Mutating a Minibinder Against TsaE

The target, tRNA threonylcarbamoyladenosine biosynthesis protein TsaE from Alphaproteobacteria: MANRELTLKLSDDAATAALGARLGAAARAGDVVALYGDLGAGKTTLARSLIRHLTGPETDVPSPTFTLVQTYSAPAFPLWHFDLYRLEHPGEVRELGLEEAVDGLALIEWPERLGSYLPAQRLEVRLSFDGAGRIARLVDFDDWSTRIDGDWPQSHE

The starting minibinder, 90 residues long: SELEKRMDAQEAFLKDLEAKIAAAEGAEGGDKEAYEEMLKQAQEMLQELYEMFAEESKKGATGKQRRRMIRLIFMAQKLIRRAGKLLAAQ

In silico complex, binder last:
Amino acid sequence: MANRELTLKLSDDAATAALGARLGAAARAGDVVALYGDLGAGKTTLARSLIRHLTGPETDVPSPTFTLVQTYSAPAFPLWHFDLYRLEHPGEVRELGLEEAVDGLALIEWPERLGSYLPAQRLEVRLSFDGAGRIARLVDFDDWSTRIDGDWPQSHE
Amino acid sequence: SELEKRMDAQEAFLKDLEAKIAAAEGAEGGDKEAYEEMLKQAQEMLQELYEMFAEESKKGATGKQRRRMIRLIFMAQKLIRRAGKLLAAQ
């Protein structure tokens, strides 16, 4: 299946949060969402919004600075939030139970730390700065393009 | 070593907590206050493990030590999820 991409302009933090909610609404058990972007690009804002969409608006979603993995109970399926910033070797992920996360949604920050352990079927969400706002580039390695409204041209990368 | 003794104690605590949670999962009837305490204990241990992992990694913990600390973190996370399910069923 050829990869498809969707590019969105995010004018502010509220737009980043709205994207998180859209992804949460489209998510299914077994999904993987990989979040890329520099510090401050909005990965945590997006992750928090996604998690709260599935679990409720008052769910405490702490900053992932020191978190390797957090789990959340949601009505439809469990959520696994990985922050791999502090991972030094990809093999360490075996101790985090990434393989067990297939029962629900795996949301992965700093997925570049995984090397060959990165799940092949995934949505990549790449956040970058665009002046005072952000650009989100969604790259579909699964079937997210059938679930998220938008123009999804084929990627040539 | 001092780190390994600390991890031994933390692992023993988590195994004891797991046994209590397992017993509660098999029991008839609920004890909300006990489940809240189990959840609190797992959460507090998880916080301690996160802090230890950050600190010891800066001190140059070995790969074996890092893998063990990560495994303990994951044990604590699983207990939080299980205790949370017990509490939610109330």

The target's site combined a loop and strand running from F66 to S73, nonpolar side chains including L68, P78, W80 and L96, and the acidic E88, E92, E95 and E100. The binder faced it with helices 2 and 3. All structures were predicted, and every outcome came from comparing computed interfaces rather than from measurement. Each trial mutated the best design so far, called the incumbent.

1. F74Y added a hydroxyl to a helix 3 ring that rested against target W80, L96, G97 and E100. Introducing it was predicted to raise binding, and the variant became the incumbent. Y74 hydrogen-bonded to target W80 and E100 while still lying against L96 and G97, suggesting that this partly polar spot suited a ring with a polar tip.

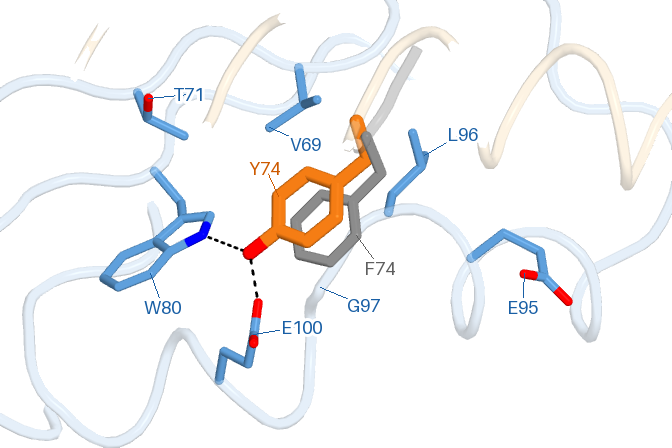
F74Y, with the old side chain in gray, the new in orange, and target residues including W80, L96 and E100 in blue. These views use one predicted model apiece and draw its polar contacts as dashes; only those that persist from model to model count as bonds in the text.

2. I70H and R81N changed helix 3, where I70 nestled among target L68, E92, E95 and L96, and R81 grazed the area around P78. Together they sharply reduced predicted binding and were dropped. The variant could not be placed reliably on the target. Burying a polar histidine may have been costly, but neither mutation was tested alone.

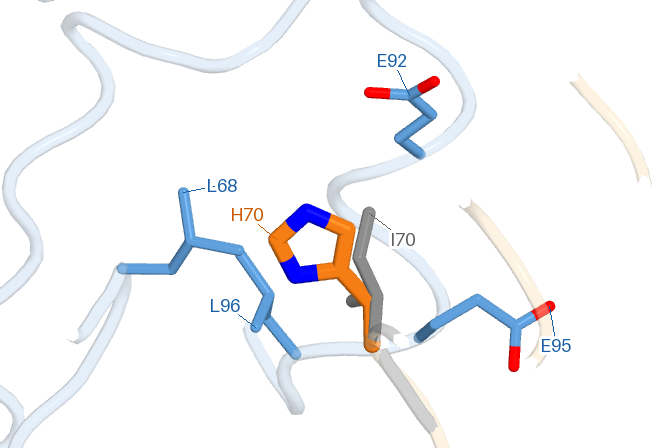
I70H overlaid on the incumbent's pose, with target L68, E92, E95 and L96.

3. R67D reversed the charge of a helix 3 residue lying against target E95. The variant was predicted to bind far worse and was discarded. No dependable binding geometry emerged, though repulsion from the target's glutamates was a plausible cause.

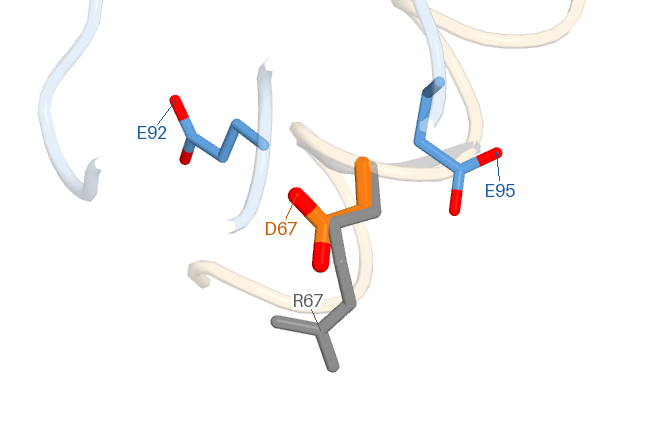
R67D overlaid on the incumbent's pose, with target E92 and E95.

4. Y50F and R66K came together. Y50, on helix 2, touched target F66 and T67 and hydrogen-bonded to Q70 and the V69 backbone. R66, on helix 3, formed salt bridges with target E88 and E92 and hydrogen-bonded to the R86 backbone. The pair brought a large loss in computed affinity, so the incumbent stayed. The modelled pose was uncertain, and since both mutations removed hydrogen-bonding groups, either could have been responsible.

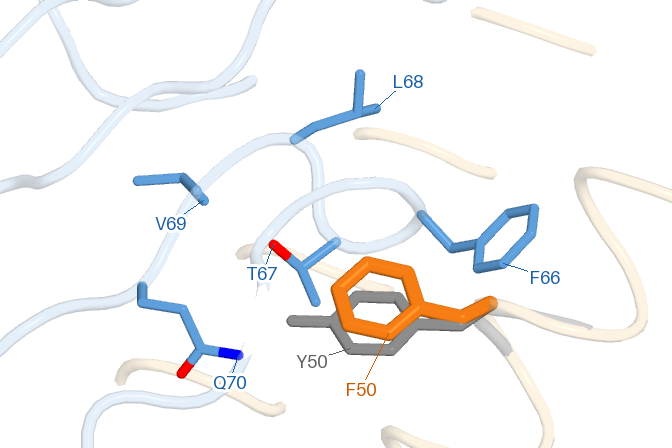
Y50F overlaid on the incumbent's pose, with target F66 through Q70.

5. Y50N shortened that same tyrosine, while R81L replaced the arginine skimming target T71, P78 and W80. Introducing both was predicted to strengthen binding, and they were carried forward. N50 hydrogen-bonded to the backbone of target L68 and V69, and L81 settled against T71, P78 and W80, although binder Y74 lost its hydrogen bond to W80. Backbone pairing, nonpolar packing or both may have supplied the gain.

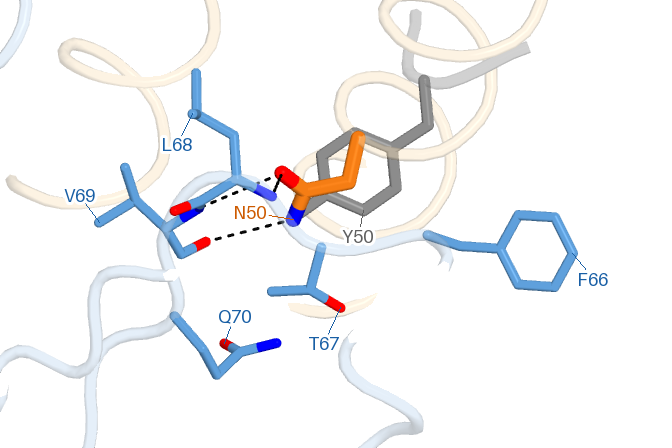
Y50N beside target T67, L68 and V69.

6. R67H put histidine in place of the arginine resting on target E95. In this binder, it reduced predicted binding and was not kept. H67 still touched E95, but binder I70 lost contact with target L68. Taken with R67D, this suggested that the acidic surface preferred a long, positive side chain.

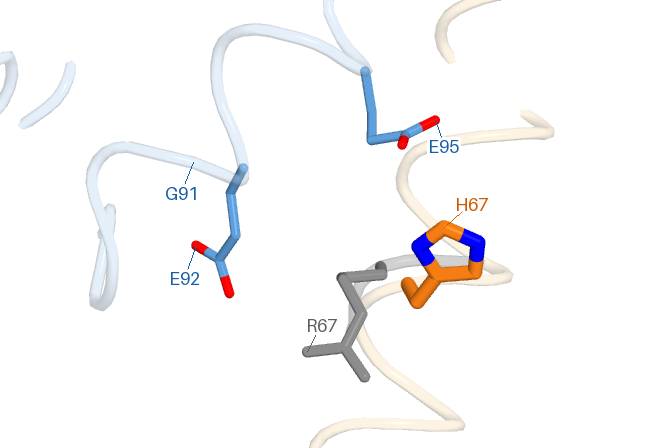
R67H beside target G91, E92 and E95.

7. N50E replaced the amide that touched target T67 and bonded to the L68 and V69 backbone. The variant bound worse in the prediction and was set aside. E50 kept the T67 contact but neither hydrogen bond, probably because glutamate is longer and its charged side chain cannot donate one.

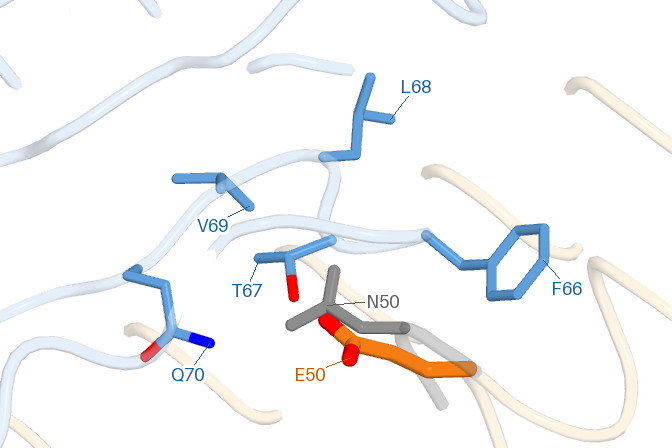
N50E beside target F66 through Q70.

8. R66K, now alone, altered the arginine linking target E88, E92 and the R86 backbone. The binder showed a large loss in predicted affinity, and the incumbent stood. K66 retained only the salt bridge to E88. Charge alone was apparently insufficient: arginine's broad guanidinium group can reach several partners at once. This mutation may also have contributed to the loss in trial 4.

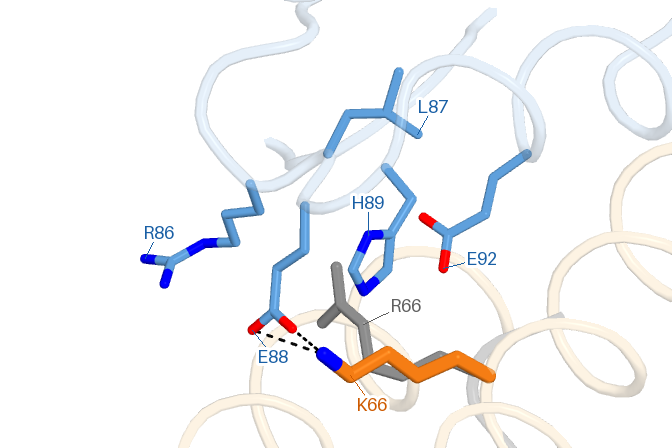
R66K beside target R86, E88 and E92.

9. G84E added a side chain where helix 3 only brushed target S73. Introducing it was predicted to lower binding greatly, and it was rejected. E84 gained a hydrogen bond to S73, but binder I80 and L81 lost contact with target T71 and P78, respectively. The added bulk may have disturbed the neighboring packing.

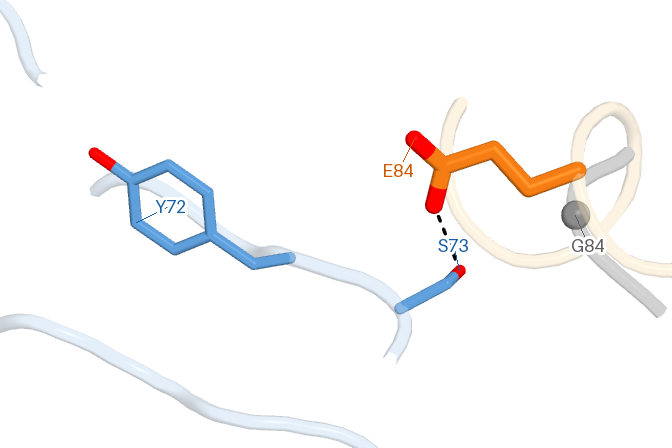
G84E beside target Y72 and S73.

10. I73A trimmed a helix 3 residue in light contact with target L68 and V69. It weakened modelled binding, so isoleucine stayed. A73 made no consistent contact, and binder N50 lost its hydrogen bonds to the target backbone, though bonds formed elsewhere. The isoleucine perhaps helped seat the helices against the strand.

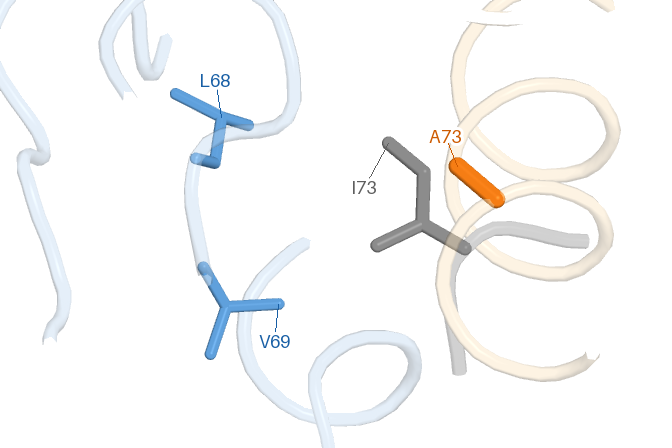
I73A beside target L68 and V69.

11. S57R enlarged a helix 2 residue that had no lasting contact with the target. The variant was predicted to bind far worse and was dropped. It had no trustworthy pose, so contacts could not explain the result.

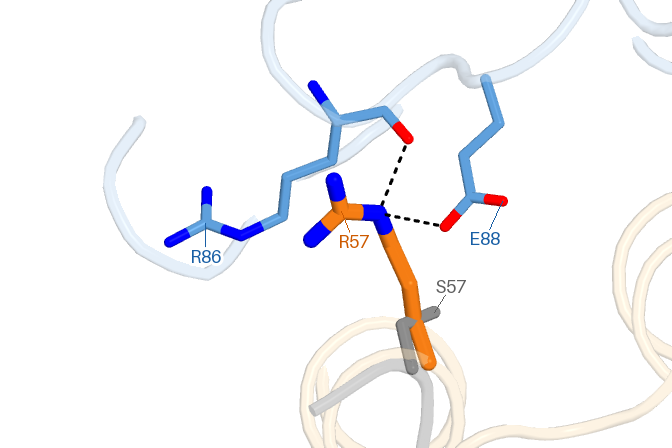
S57R overlaid on the incumbent's pose, with target R86 and E88.

12. L17M changed a helix 1 residue outside the interface, and L81P replaced the leucine against target T71, P78 and W80. Afterward, predicted affinity was about level with that of the incumbent, which was retained. M17 remained out of steady contact, while P81 still met T71 and P78. Proline usually strains a helix, but its compact nonpolar ring may have served this close to the helix end.

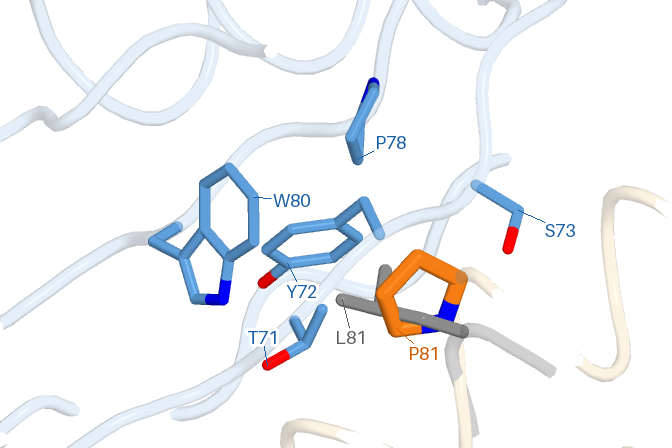
L81P beside target T71, P78 and W80.

13. Q77A shrank a helix 3 glutamine that pressed on target V69 and W80 and hydrogen-bonded to T71. Introducing it was predicted to raise binding greatly, making this variant the incumbent. A77 sat against T71 and bonded to it through the backbone. Binder E51, I73 and Y74 gained packing against target F66, L68 and W80, respectively, so the smaller residue probably allowed a closer overall fit.

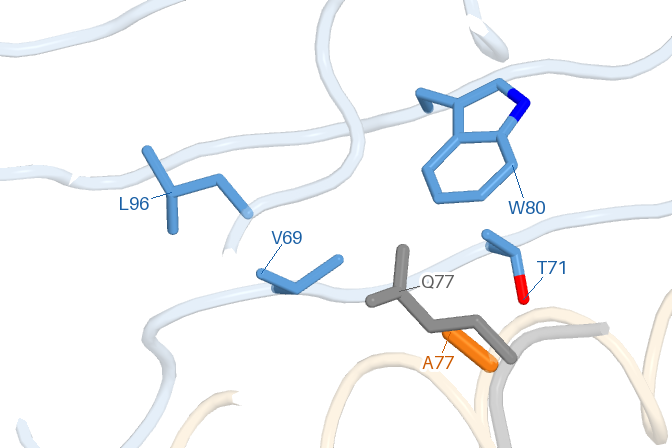
Q77A beside target V69, T71, W80 and L96.

14. L81M exchanged the leucine, now touching target T71, Y72, P78 and W80, for an unbranched side chain. In this binder, it sharply reduced computed binding and was not adopted. M81 kept only P78 and W80. Given that proline had seemed tolerated, the patch likely preferred a compact shape to a long, flexible one.

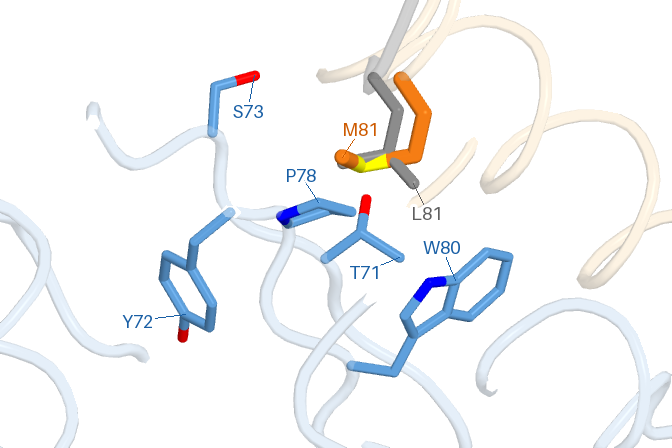
L81M beside target T71, Y72, P78 and W80.

15. E51G removed a helix 2 side chain lying on target F66, and L81M again replaced the leucine by target T71, Y72, P78 and W80. The variant was predicted to bind far worse, leaving the incumbent in place. G51 scarcely reached F66, and M81 held only T71 and P78. Because L81M alone had caused a large loss, the effect of E51G remained unclear.

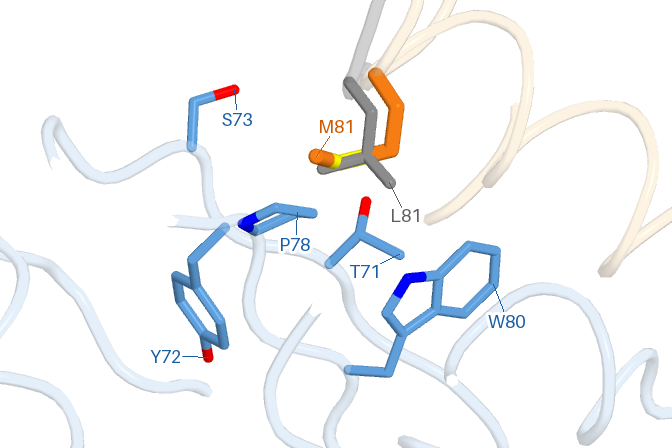
L81M in the double mutant, beside target T71, Y72, P78 and W80.

The best design carried Y50N, F74Y, Q77A and R81L, and was predicted to bind far better than the start, with a confidently modelled interface.

Its sequence: SELEKRMDAQEAFLKDLEAKIAAAEGAEGGDKEAYEEMLKQAQEMLQELNEMFAEESKKGATGKQRRRMIRLIYMAAKLILRAGKLLAAQ

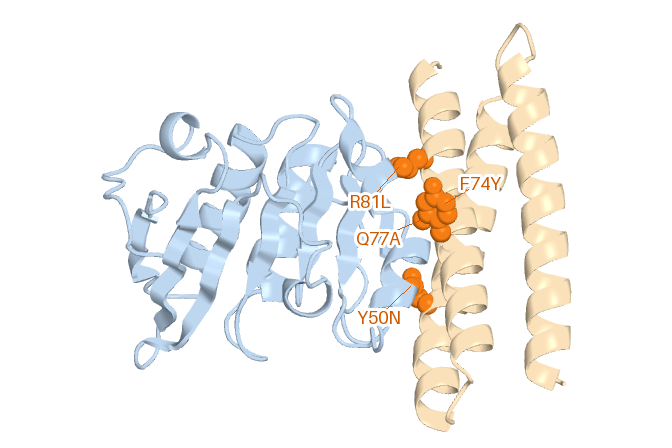
The final complex, with the target in pale blue, the binder in pale orange and the side chains that differ from the start as orange spheres.

Against the target's acidic patch, the predictions favored arginine at binder positions 66 and 67. Nonpolar I70 and I73 covered target L68, and tyrosine was preferred to phenylalanine at 74, between target W80 and E100. Along the target's loop and strand, they favored a side chain at 50 able to hydrogen-bond to backbone, a small alanine at 77, and a compact nonpolar residue such as leucine at 81, although N50 and L81 arrived together. They argued against lysine at 66, histidine at 67, alanine at 73, methionine at 81, arginine at 57, and acidic residues at 50, 67 or 84.